The binder covered a patch on a helix-turn-helix transcriptional regulator from Verrucomicrobiales. The patch ran along one helix and into the next loop, with leucines at its center and charged and polar residues on either side.

Target sequence: MTAAQNIIGPKIKAIRRDKGLTQSDLAARCQLLGWDIGENGITKIETQIRCVVDAELLCLAQALHVFPQELLPDPSVMKKTLKQHYAKRDGS

Starting design, a 71-residue minibinder: MSDKELNRAKRLLARVIKRLPKEEQEEAREAVQELGFDEPSIIALMKKFIRRYLANGGTDEEAEALLKKIS

Folding the sequences together gives this model.
Amino acid sequence: MTAAQNIIGPKIKAIRRDKGLTQSDLAARCQLLGWDIGENGITKIETQIRCVVDAELLCLAQALHVFPQELLPDPSVMKKTLKQHYAKRDGS
Amino acid sequence: MSDKELNRAKRLLARVIKRLPKEEQEEAREAVQELGFDEPSIIALMKKFIRRYLANGGTDEEAEALLKKIS
Repeated sequence: MTAAQNIIGPKIKAIRRDKGLTQSDLAARCQLLGWDIGENGITKIETQIRCVVDAELLCLAQALHVFPQELLPDPSVMKKTLKQHYAKRDGS
Repeated sequence: MSDKELNRAKRLLARVIKRLPKEEQEEAREAVQELGFDEPSIIALMKKFIRRYLANGGTDEEAEALLKKIS
């Protein structure tokens, strides 16, 4: 069981589905914005097995027509994620 | 154009743009930034870049059909 590689995937999936878009539709929008990501890349982001850099976050926000803040989870997710990362540092 | 057809048009446009020479891909990217994703913008982008692709020997049955519909 591996730690999540991003904290925005679940929000991206929820917003995408709410707007009636397939993963292929979202990938196409990202490609039109200049980011050559495919449907499989969107899947990896949504299932949290792929990192997302800040520029990619901005592209996803633009592709979904939301403010970037809407992709960020509640602060409780941040706290949990940071605990997981630092727990591994203690040799677990 | 329905929301479904518009999403299909966006997928088609993205596919065709990737088949263009690199300089033309950059031109298309700039055009998308300037125009955006609304229906009139997507139609304009399709007419410019898909027509060019097909005129230069490109083949894509779906692109031909959709372009014919919006012409």

The binder's first helix (N7, K10, R11, L13, A14 and K18) lay along target S24, D25, A28, R29, Q31, L32 and D36. Binder R29 and V32 in the second helix, and F37 in the following loop, together covered target R29 and L32 to G34. All structures and binding outcomes described here were computed, not measured. Each variant was made from, and compared with, the best design so far.

## Variant 1: F37->A

With F37->A, predicted binding weakened sharply. Binder F37 had rested against target R29, L32 and L33, and with alanine there the complex could not be modelled reliably. A methyl group probably left bare the nonpolar surface that the ring had covered. The change was discarded.

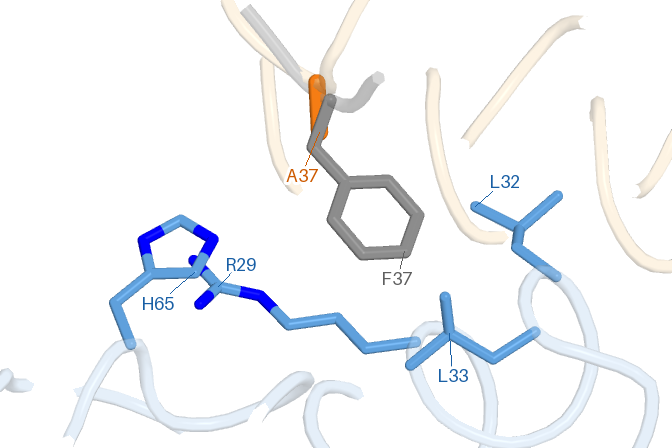
F37->A near target R29, L32, L33 and H65, with the old side chain gray, the new one orange and target residues blue. Here and below, any dashes link polar atoms that lie close in one sampled model; the discussion ignores those that don't recur across predictions.

## Variant 2: L6->F

The L6->F variant was predicted to bind much more loosely and was set aside. Binder L6, in the first helix, had made no consistent contact with the target, yet the variant's placement became uncertain. The contacts did not explain this, although a bulkier ring might have disturbed the binder's own packing.

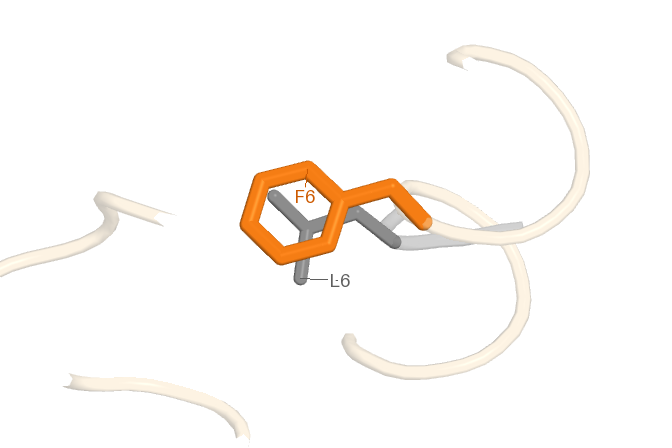
L6->F, with no target residue close enough to be drawn.

## Variant 3: E39->Q

E39->Q made essentially no difference to predicted binding. Neither side chain at this position in the binder's third helix engaged the target, so removing the charge cost no direct interaction. Binder A14 lost touch with target Q31, to no evident effect. E39 was retained.

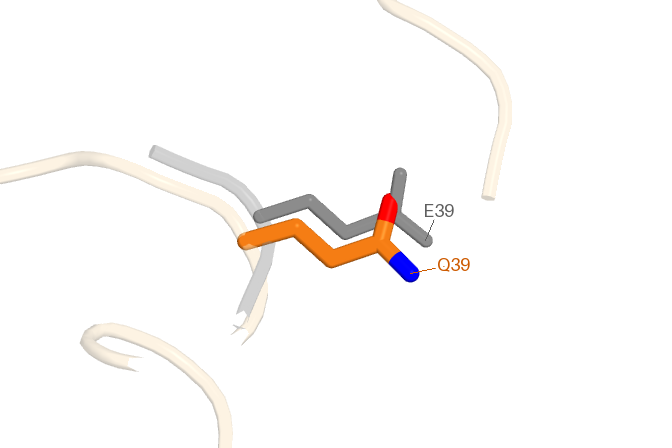
E39->Q, with no target residue near enough to be shown.

## Variant 4: R29->Y/V32->S

With R29->Y/V32->S, computed binding weakened. Binder R29 had lain against target G34, and binder V32 against target L32; the variant had no dependable binding arrangement. Serine may have been too small and polar to cover a leucine, or tyrosine may have fitted poorly, but the effects could not be separated. Neither change was kept.

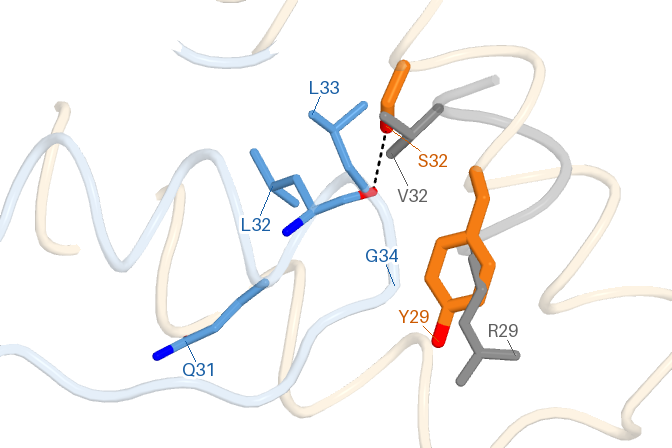
R29->Y/V32->S beside target Q31, L32, L33 and G34.

## Variant 5: A14->G

The A14->G variant was expected to bind more loosely. The methyl group of binder A14 had nestled among target A28, Q31 and L32, and without it the binder's position was poorly defined. Glycine both removes that packing and tends to destabilize helices, and either could have contributed. Alanine stayed.

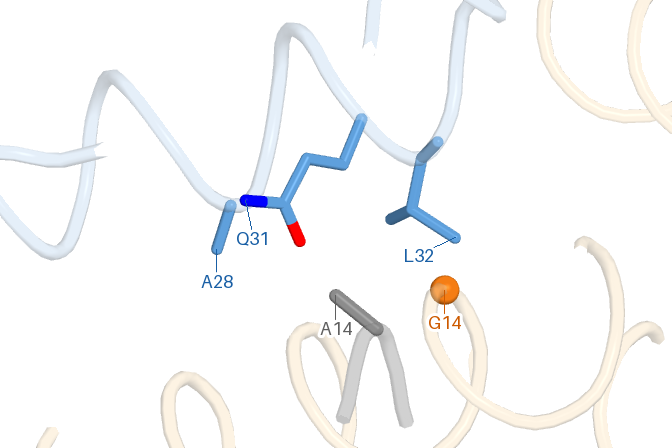
A14->G facing target A28, Q31 and L32.

## Variant 6: K10->L

K10->L improved predicted binding greatly. Binder K10 had touched target L32 while holding its positive charge near that of target R29. Leucine preserved the L32 contact and presumably relieved the repulsion. Elsewhere, binder K18 came to lie against target Q31, and binder R29 and V32 reached target L33, while binder R11 packed less against target D25 but kept its salt bridge. This became the best design so far.

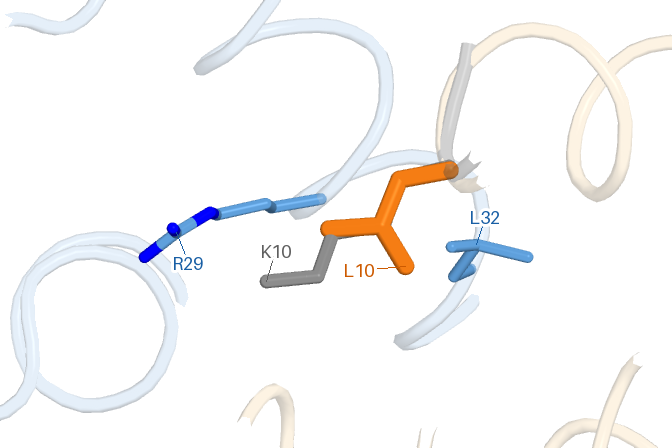
K10->L next to target R29 and L32.

## Variant 7: K18->I

With K18->I, modelled binding weakened. Binder K18 had formed a salt bridge with target D36, and had both packed against and hydrogen-bonded to target Q31. Isoleucine, shorter and uncharged, made no lasting contact, and binder R29 also lost target L33. This polar edge of the site appeared to suit a long, positive side chain, and the change was dropped.

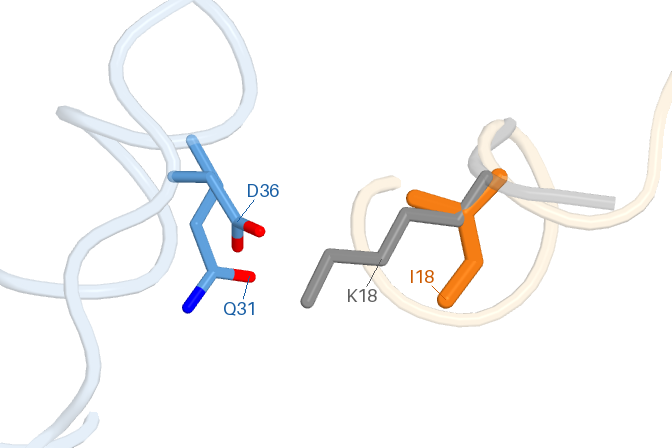
K18->I with target Q31 and D36.

## Variant 8: R11->M

The R11->M variant was predicted to bind far more loosely and was not kept. Binder R11 had stretched across target S24 and A28 and formed a salt bridge with target D25. With methionine, no reliable complex emerged, suggesting that a long, flexible side chain could not substitute for the charge pairing.

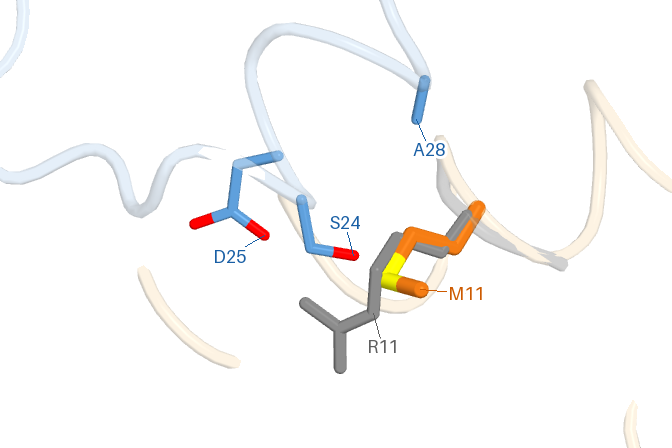
R11->M with target S24, D25 and A28.

## Variant 9: R11->V

R11->V was expected to impair binding. Valine still touched target A28 but lost the S24 contact and the D25 salt bridge. Both uncharged replacements thus pointed to the value of that bridge, though the contacts did not reveal why valine cost less than methionine. Binder R11 remained.

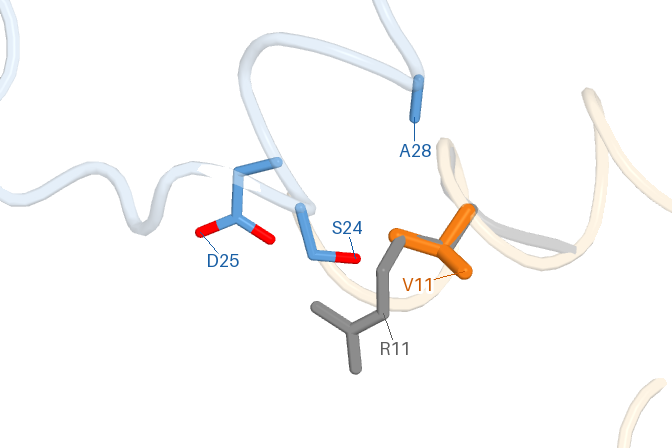
R11->V alongside target S24, D25 and A28.

## Variant 10: K18->Q

With K18->Q, predicted binding declined. Glutamine only grazed target D36 and did not reproduce the lysine's interactions with target Q31. Polarity alone was apparently insufficient without lysine's charge and reach, and the variant was discarded.

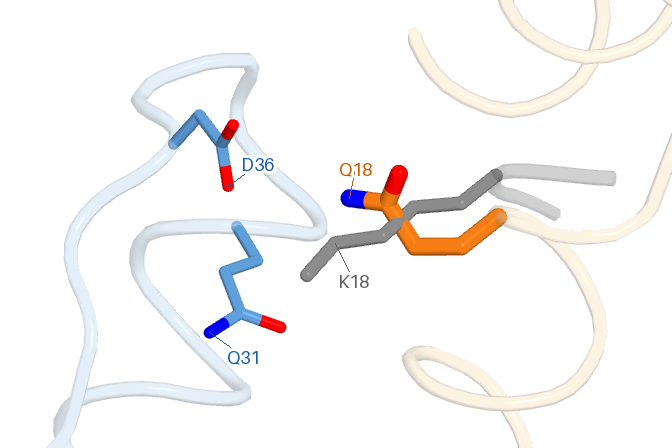
K18->Q near target Q31 and D36.

## Variant 11: K18->P

The K18->P variant was computed to bind more loosely, so lysine was again retained. Proline held neither target Q31 nor D36. It can also distort a helix, but the missing salt bridge, common to all the replacements at binder position 18, offered the simpler explanation.

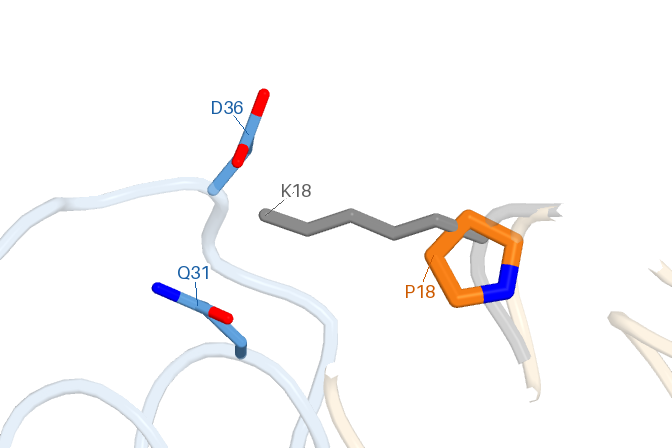
K18->P opposite target Q31 and D36.

## Variant 12: L13->K

L13->K severely impaired predicted binding. Binder L13, in the first helix, had packed against target L32, and the lysine variant could not be placed on the target with confidence. Burying a charge beside that leucine was likely to be costly. The change was not adopted.

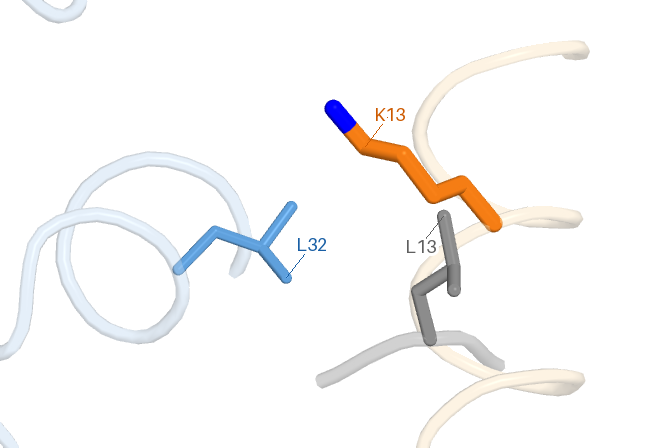
L13->K beside target L32.

## Variant 13: L10->F

With L10->F, modelled binding held steady. Phenylalanine met target L32 as leucine had. Binder R11 regained its packing against target D25, while binder V32 lost target L33. Position 10 seemed to accept either an aliphatic or an aromatic group, consistent with the earlier gain coming from replacing a charge with a nonpolar side chain. L10 was kept.

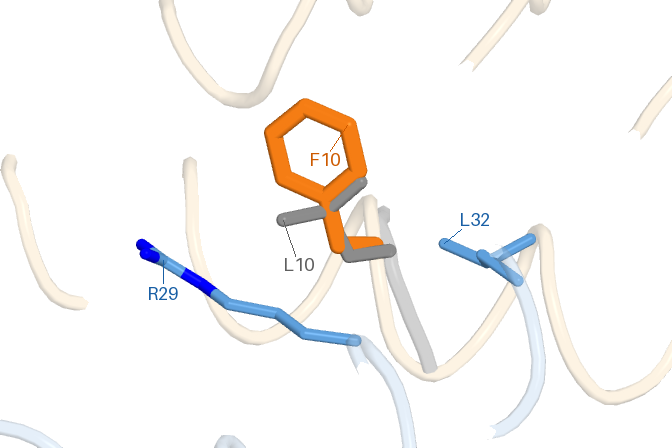
L10->F near target R29 and L32.

## Variant 14: A14->V/I17->T

The A14->V/I17->T variant was expected to bind much more loosely and was discarded. Binder V14 kept the alanine's contacts with target A28 and L32 and added Q31, but binder K18 no longer packed against Q31. T17, like I17, only brushed target L32. These small shifts did not account for so large a loss. Crowding by valine or weaker internal packing by threonine was possible, but neither change was tested alone.

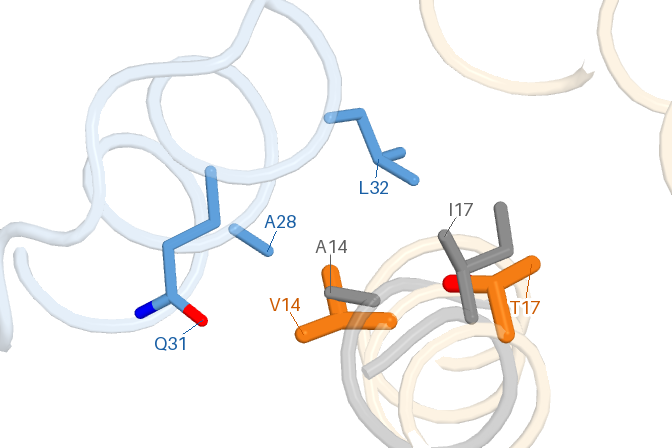
A14->V/I17->T with target A28, Q31 and L32.

## Variant 15: R29->H

R29->H was predicted to improve binding. Binder R29 had lain against target L33 and G34. Histidine kept those contacts, added target L32 and hydrogen-bonded to the backbone of target Q31. Binder Q33 also joined the interface, packing against target L33 and hydrogen-bonding to its backbone, while its own backbone bonded to target Q62. The compact, polar ring appeared well suited to the end of the target helix, where backbone groups are exposed. This became the best design so far.

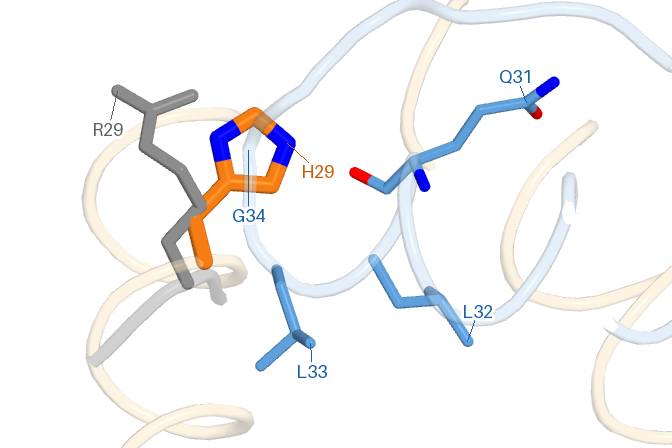
Binder R29->H at target Q31, L32, L33 and G34.

## Variant 16: N7->Y/I17->Y

With N7->Y/I17->Y, predicted binding was essentially unchanged. Binder N7 had touched target D25 and hydrogen-bonded to target R29. Y7 gave up that bond for one to the backbone of target K19, and lay against target L21 and D25. Binder Y17 packed against target L32 and bonded to the backbone of target Q31, while binder R11 regained packing against D25. The added contacts brought no net advantage, perhaps because gains and losses offset each other, and neither change was carried forward.

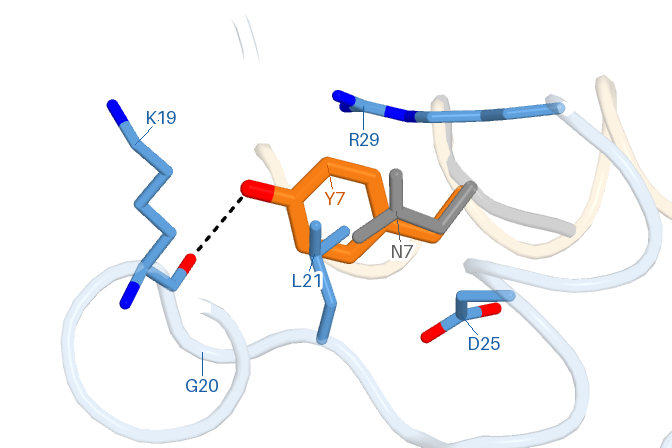
N7->Y with target K19, G20, L21, D25 and R29.

## Variant 17: Q33->L

The Q33->L variant was predicted to bind about as well as the best design so far. Leucine at this second-helix position packed against target L33 and Q62, but the glutamine's hydrogen bonds to those residues were lost. Nonpolar contact may have compensated for them. Binder Q33 stayed.

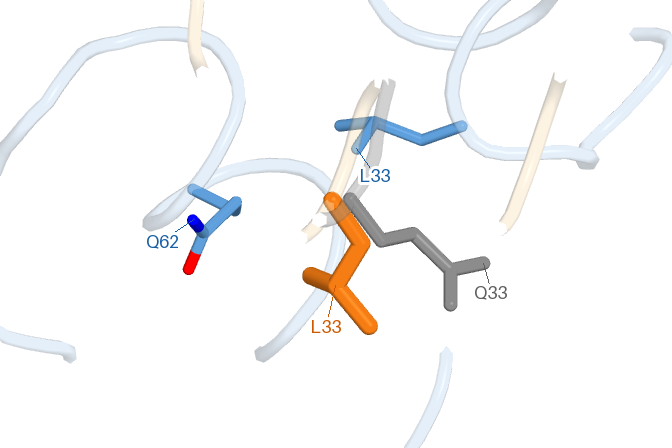
Binder Q33->L beside target L33 and Q62.

## Variant 18: I17->V/L45->I

I17->V/L45->I strengthened computed binding. Binder V17 made only glancing contact with target L32, as I17 had, and position 45 in the third helix had no persistent target contact with either side chain. The contacts therefore did not explain the gain. A subtle adjustment of the binder's own packing was possible, but neither change could be credited individually. Both were kept.

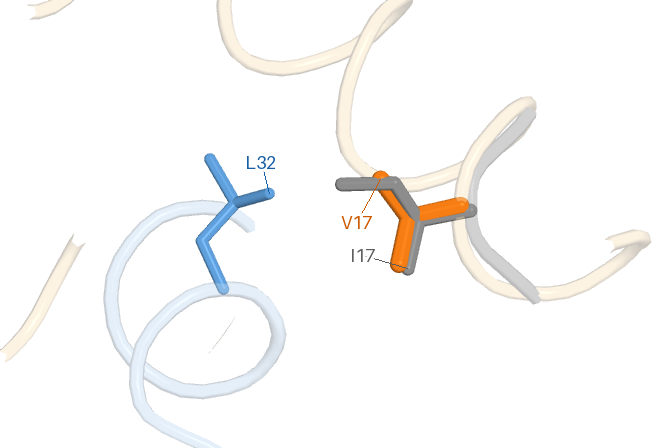
I17->V near target L32.

## Final design and target preferences

The best design overall carried K10->L, I17->V, R29->H and L45->I. It was predicted to bind far better than the starting design, and its interface was modelled with confidence.

Final sequence: MSDKELNRALRLLARVVKRLPKEEQEEAHEAVQELGFDEPSIIAIMKKFIRRYLANGGTDEEAEALLKKIS

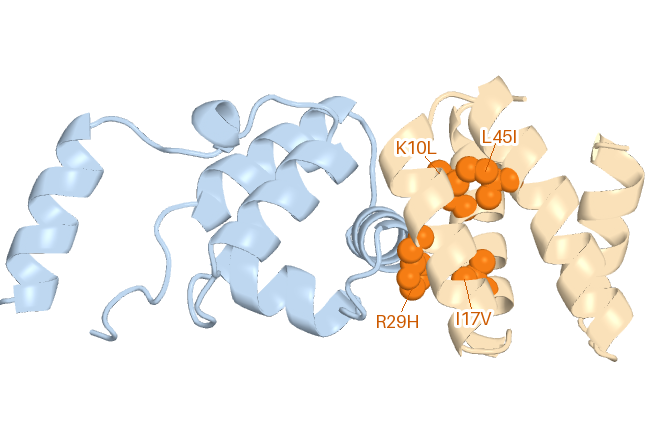
The final complex, with the target pale blue, the binder pale orange and side chains that differ from the start shown as orange spheres.

The predictions favored a nonpolar cover over target L32 and L33, supplied by binder L10, L13, A14, V32 and F37. Position 10 took leucine or phenylalanine, position 13 preferred leucine to lysine, and position 37 preferred its large ring to alanine. Alanine was the best residue tried at position 14, facing target A28 and L32.

On either side of this center, the predictions favored long, positive side chains: binder R11 paired with target D25, and binder K18 with target D36. At the end of the target helix they favored histidine at binder position 29, which combined packing with a hydrogen bond to the Q31 backbone. Neighboring position 33 accepted glutamine or leucine.

The predictions argued against positive charge at binder positions 10 and 13, near target R29 and L32, and against uncharged replacements at 11 and 18. They also disfavored glycine at 14, phenylalanine at 6, and the pairs R29->Y/V32->S and A14->V/I17->T. Additional contacts alone did not ensure better predicted binding.